The target is the class Ib ribonucleoside-diphosphate reductase assembly flavoprotein NrdI from Dysgonomonas.

Target sequence: MTIYYDSKTGNVERFIEKVRLLTKWSFVKIHDGIAVTELGHLITFTTQIGKAPLSTLKFMEQWHPYIVSVSASGNMNWGNNFALAANTISQEYKIPILLKFELAGLDRDVNSFIQKVTDYANKEMDTPQQ

Starting nanobody (VHH), numbered sequentially along the chain: QVQLVESGGGVVQPGRSLRLSCAASGFTFSLAVMGWYRQAPGKQRELVASIPVKASITNYADSVKGRFTISRDNSKNTMYLQMNSLKPEDTAVYYCATVYRIPFGTYRYWGQGTQVTVSS

Predicted starting complex, target first:
Amino acid sequence: MTIYYDSKTGNVERFIEKVRLLTKWSFVKIHDGIAVTELGHLITFTTQIGKAPLSTLKFMEQWHPYIVSVSASGNMNWGNNFALAANTISQEYKIPILLKFELAGLDRDVNSFIQKVTDYANKEMDTPQQ
Amino acid sequence: QVQLVESGGGVVQPGRSLRLSCAASGFTFSLAVMGWYRQAPGKQRELVASIPVKASITNYADSVKGRFTISRDNSKNTMYLQMNSLKPEDTAVYYCATVYRIPFGTYRYWGQGTQVTVSS
């Protein structure tokens, strides 16, 4: 299982470290020279104006066929703009939002994310062949 | 139906060049990640090069960097691999592959392959 992530202030990185302690998954930080070869889930953050960061948008423009879901960190002080990066990406690329979490997330957010990624993998195994 | 048809393979001497083509149909080519893979006898299939949906940021295996160039022409639904300075180690069946997304899944499809043989 591969998790692609973007982080600027360290919030997503701290969330990732909590997930890393509980999983054997691979974690790949997004950068301009990234080469994507594995299906995976995206975790990004929301900018102060409610937008996805440019680095995430550039990544998705190139590699979206490999990205099966999106989750985002946000700040509840933004009200209706909370974690809107996830909405933007979900609408553009028709992928589900798995989780929105505040800042670095709580233990329940970590456990919820792990369960949702695991449930996604089980659903893929149950899909009938046509 | 999805079809990927490779062409341009052959037998060449070391140091020569070949250009592979992959003609694609049955999906929206401009929304797919495209790639070339190769498989030598007794070895696992390996990625040679990939080209993402929009930008020219391409990925190459270390063994082919500086010698091979991947490109795509979305108006012709065709991907190319320019292979320069060929070595005997490049001998393999070369496969075109696509990864594209629909609302309920991501799919990978393979062509039938084209043989490239580099020998004296």

All structures and effects on binding described here are computational predictions, not laboratory measurements.

## Round 1: V53A/A55G

Both changes shorten side chains in the binder's CDR2. V53 rests against target Q62 and P65 and shares a backbone-to-backbone hydrogen bond with Q62, while A55 only grazes Q62. Predicted affinity decreases, and the starting design remains the incumbent. The variant has no reliable bound arrangement. Lost valine packing is a plausible cause, although the glycine may also contribute.

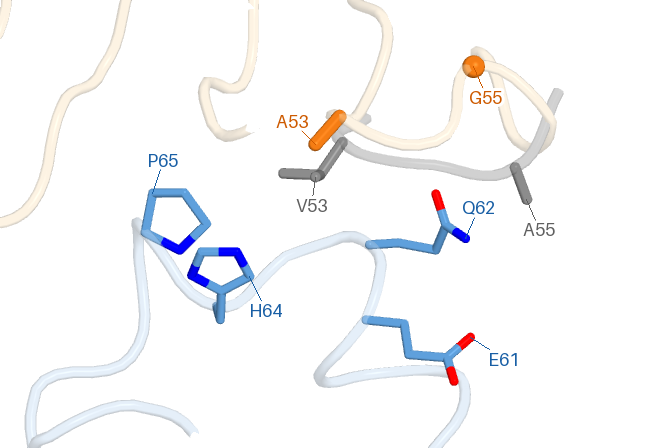
V53A/A55G overlaid on the incumbent's pose near target E61, Q62, H64 and P65, with old side chains gray, new ones orange and target residues blue. Only one of the repeated predictions is pictured each time, with dashes for its possible hydrogen bonds; the text follows the consensus of the predictions, so the two can differ.

## Round 2: L31S/R101T

In the binder's CDR1, L31 lightly contacts target H64 and P65. In CDR3, R101 lies against target P65 and I95 and hydrogen-bonds to the K94 backbone. Replacing both with small polar residues is expected to reduce affinity, so neither is kept. The variant cannot be placed with confidence, possibly because threonine lacks the reach for arginine's contacts.

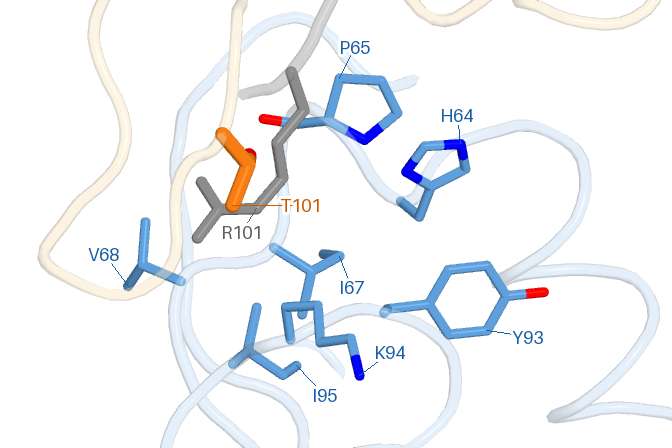
R101T with nearby target residues, including P65, K94 and I95.

## Round 3: A55G/Y107L

Binder A55 sits at the edge of target Q62, and Y107 in CDR3 has no consistent target contact. The variant outperforms the incumbent in silico and replaces it. G55 makes no steady contact, and L107 just reaches target P128. Elsewhere, binder K54 loses its backbone hydrogen bond to target Q62, and R101 loses its packing against target I95. These contacts do not explain the gain.

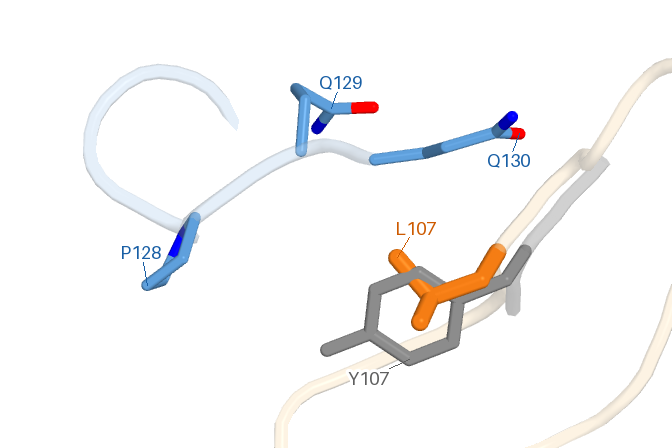
Y107L beside target P128, Q129 and Q130.

## Round 4: R101M/F104H

Both changes fall in the binder's CDR3, where R101 leans on target P65 and F104 brushes target E124. Predicted affinity decreases sharply, and the incumbent stays. No dependable complex emerges. Methionine keeps a long side chain but gives up arginine's charge and hydrogen-bond donors, while histidine is more polar than phenylalanine. Either difference could matter.

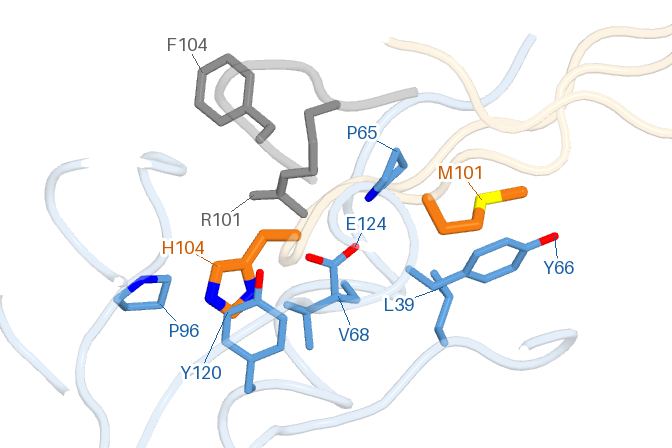
R101M/F104H overlaid on the incumbent's pose, with target residues including P65, P96 and E124.

## Round 5: A32S/R101A

Binder A32 in CDR1 makes marginal contact with target P65, the proline against which binder R101 rests. This pair underperforms by a wide margin in silico and is dropped. Its position on the target is uncertain. Alanine removes most of the arginine side chain, which may cost packing, but the effect of the added hydroxyl at 32 cannot be separated from that loss.

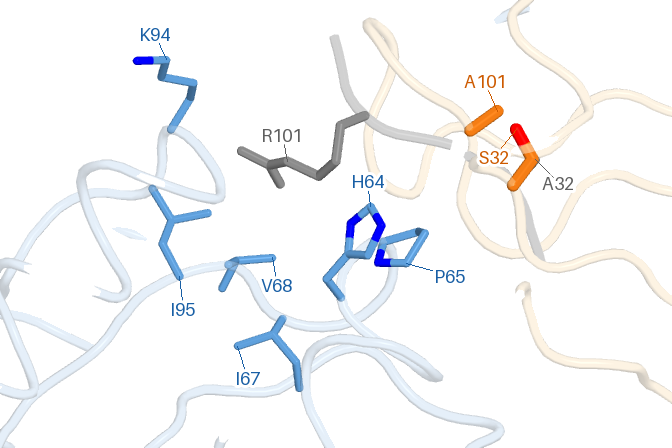
A32S/R101A superimposed on the incumbent's pose, near target H64, P65, K94 and I95.

## Round 6: A32T/P52I

Two beta-branched residues enter the binder, replacing A32, which skims target P65, and CDR2 residue P52, which sits against target Q62 and W63. The changes are expected to reduce affinity substantially and are not retained. No credible binding geometry results. The added bulk may crowd the target helix, or the branching may distort the binder's loops.

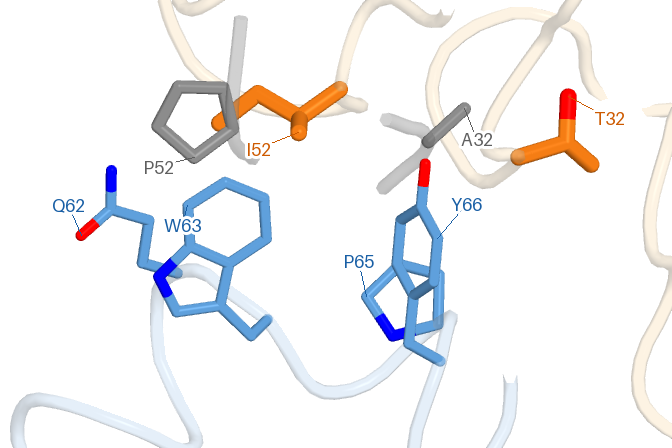
A32T/P52I with target Q62, W63, P65 and Y66.

## Round 7: V53S/I57T

These changes make the binder's CDR2 more polar. V53 contacts target Q62 and P65 and bonds to the Q62 backbone, while I57 lies against target G33. A large decrease in predicted affinity follows, leaving the incumbent in place. New contacts cannot be assigned reliably. Serine could still form the backbone bond, so the loss of nonpolar surface at one or both positions is a likelier explanation.

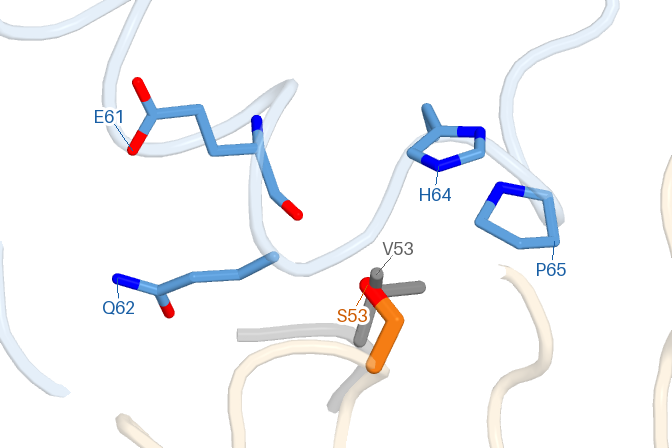
V53S overlaid on the incumbent's pose beside target E61, Q62, H64 and P65.

## Round 8: R101G/T106I

In the binder's CDR3, R101 contacts target P65, while T106 rests on target L39 and hydrogen-bonds to the P65 backbone. In silico, the variant strongly underperforms the incumbent and is set aside. It has no well-defined placement. Isoleucine lacks threonine's hydrogen-bonding hydroxyl and glycine has no side chain to pack, so the pair probably removes two holds on the same proline.

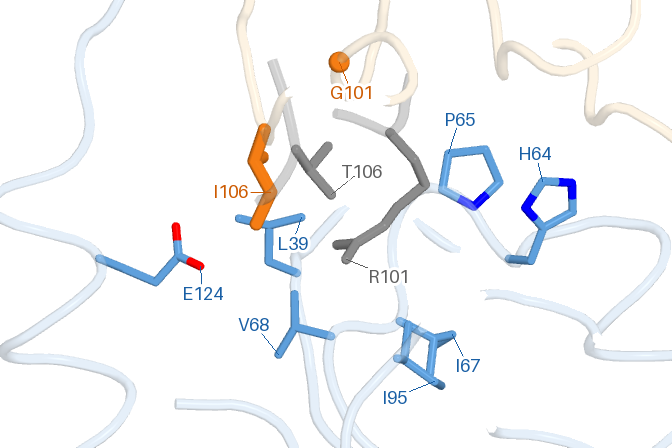
R101G/T106I superimposed on the incumbent's pose, with target residues including L39, P65 and I95.

## Round 9: V53S/K54G

Two adjacent binder residues shrink: V53, which engages target Q62 and P65, and K54, which only lightly meets target E61 and Q62. Predicted affinity decreases steeply, and the incumbent is unchanged. The bound arrangement is unresolved. All three variants that shorten V53 fare worse, suggesting that its packing matters, although each carries a second change. Here, consecutive glycines at 54 and 55 may also loosen the loop.

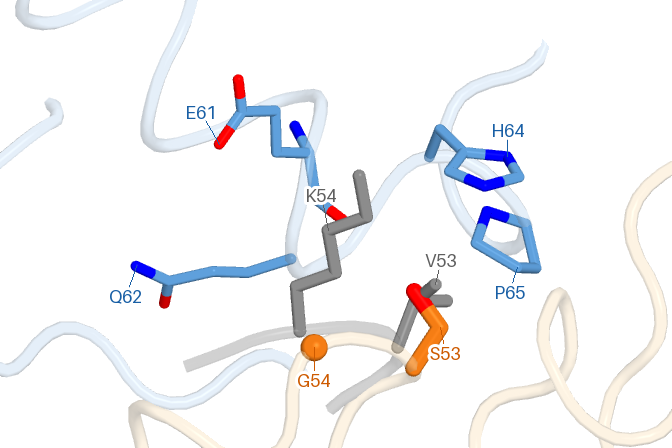
V53S/K54G overlaid on the incumbent's pose near target E61, Q62, H64 and P65.

## Round 10: V33I/K54G

Binder V33 in CDR1 nestles against target W63, P65 and Y66, while K54 grazes target E61 and Q62. The combination is expected to reduce affinity greatly and is not carried forward. The prediction yields no trustworthy interface. Even one extra carbon may overfill the space at 33, but K54G, shared with the previous round, could equally be responsible.

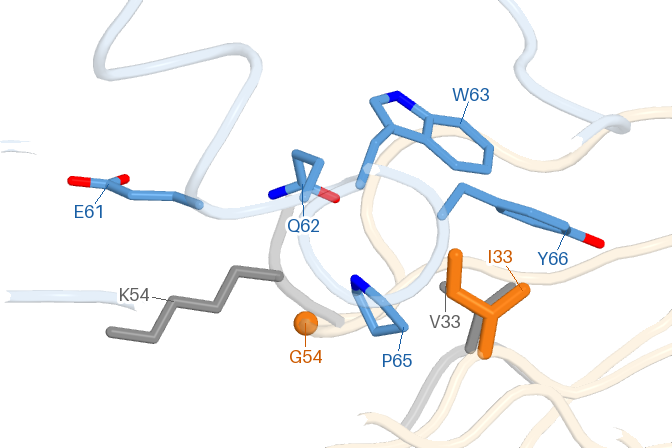
V33I/K54G with target E61, Q62, W63, P65 and Y66.

## Round 11: P52G/L107K

Binder P52 lies against target Q62 and W63, and L107 has a glancing contact with target P128. Predicted affinity increases, and this variant becomes the incumbent. G52 touches Q62 and W63 only faintly, and K107 has no steady partner. However, binder K54 now packs against target Q62 and regains its backbone hydrogen bond to it, and binder S56 also bonds to Q62. Glycine may let CDR2 settle around the glutamine, though the contribution of K107 is not isolated.

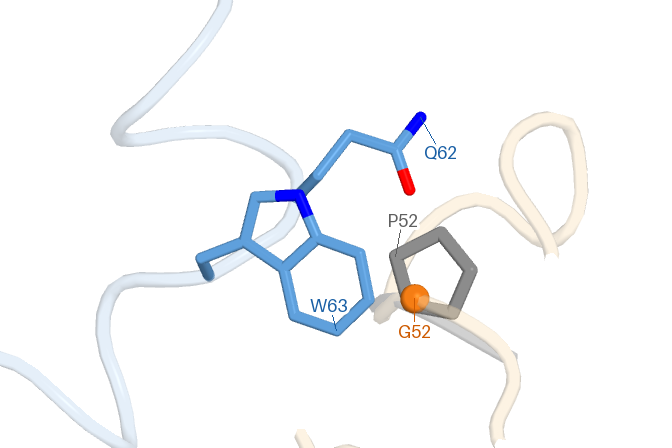
P52G beside target Q62 and W63.

## Round 12: L31R/G105R

Arginine replaces binder L31, on the fringe of target H64 and P65, and CDR3 residue G105, which has no persistent target contact. The pair is expected to enhance affinity, and both changes join the incumbent. R31 keeps the same faint contacts, while R105 just reaches target E124 and T127. Binder R101 shifts to pack against target P65, giving up packing on H64 and hydrogen bonds to the H64 and I67 backbones. Attraction between R105 and the acidic E124 may help, but such light contacts leave the reason uncertain.

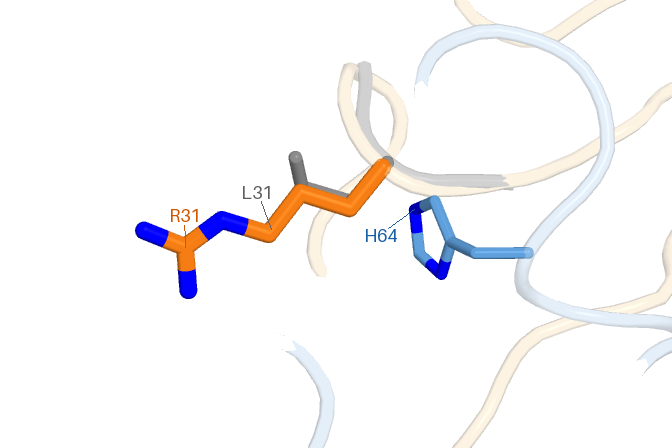
L31R next to target H64.

## Round 13: V33M/T106R

Longer side chains replace binder V33, seated against target W63, P65 and Y66, and T106, which contacts target L39 and bonds to the P65 backbone. The variant underperforms heavily in silico, so the incumbent stands. No convincing complex is obtained. Both sites may be too confined for long residues, and arginine is unlikely to reproduce the geometry of threonine's hydrogen bond.

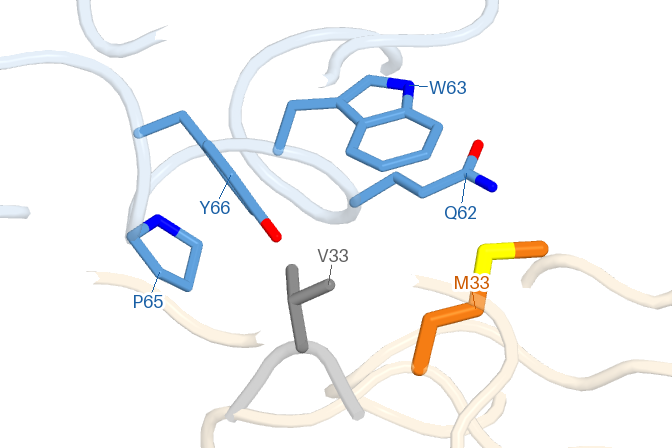
V33M with target Q62, W63, P65 and Y66.

## Round 14: I51L/K54V

In the binder's CDR2, I51 skims target W63, while K54 lies along target E61 and Q62 and bonds to Q62 through its backbone. Predicted affinity decreases markedly, and neither change is kept. L51 and V54 preserve all of these contacts, so the contact pattern does not account for the result. Losing a positive charge near E61, or altering the loop's preferred shape, is a possible cause.

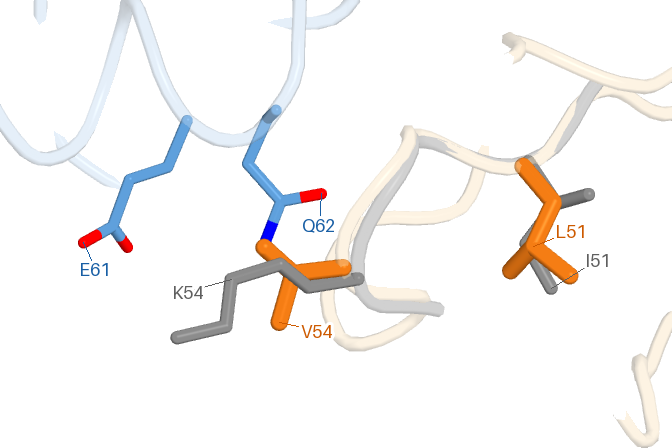
I51L/K54V near target E61 and Q62.

## Round 15: G52F/Y109W

Large aromatic residues replace binder G52, in faint contact with target Q62 and W63, and CDR3 residue Y109, which has no stable target contact. Together they are expected to reduce affinity severely, and the incumbent is retained. The variant's placement is unreliable. As with isoleucine in round 6, bulk at 52 may keep CDR2 from approaching the helix, although an effect of W109 cannot be excluded.

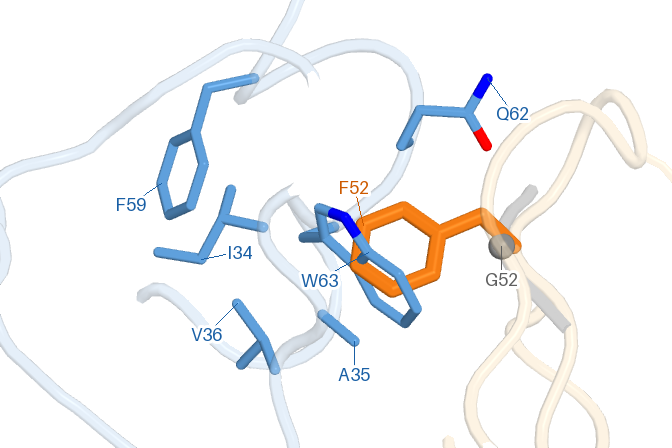
G52F overlaid on the incumbent's pose, with target residues including A35, F59, Q62 and W63.

## The design and its interface

The best design overall comes from round 12. It carries L31R/P52G/A55G/G105R/Y107K relative to the starting nanobody, which it far outperforms in silico, and its interface is predicted with moderate confidence.

Final sequence: QVQLVESGGGVVQPGRSLRLSCAASGFTFSRAVMGWYRQAPGKQRELVASIGVKGSITNYADSVKGRFTISRDNSKNTMYLQMNSLKPEDTAVYYCATVYRIPFRTKRYWGQGTQVTVSS

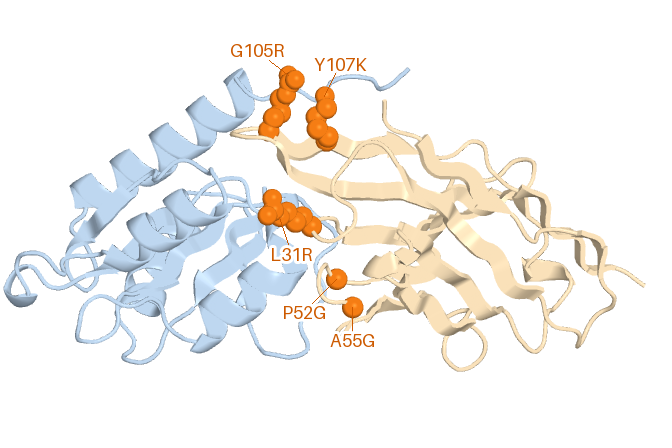
The whole final complex, with the target pale blue, the binder pale orange and side chains that differ from the start as orange spheres.

The predictions favor a binder that closely surrounds the target's helical stretch from E61 to Y66. Because every round combines two changes, the preferences at single positions are inferences.

Target W63, P65 and Y66 offer a largely nonpolar patch that appears to suit compact hydrophobic residues, supplied by binder V33, V53 and V99. Target Q62 is the hydrogen-bonding hub, engaging binder S56 and the backbones of V53 and K54. The favored CDR2 has glycine at 52, lysine at 54 beside target E61, and isoleucine at 57 against target G33, Q62 and W63, with binder N59 resting on target A35.

In CDR3, the predictions favor a long arginine at 101 spanning target P65 and I95, and a small hydroxyl-bearing threonine at 106 that meets target L39 and bonds to the P65 backbone. Binder F104 extends the interface by covering target P96 and pairing its backbone with that of target K94. Basic residues are accommodated at the peripheral binder positions 31, 105 and 107.

The changes to avoid in the binder, according to these predictions, are added bulk at 33 or 52, smaller or polar residues at 53, removal of the lysine at 54, and replacement of R101 or T106.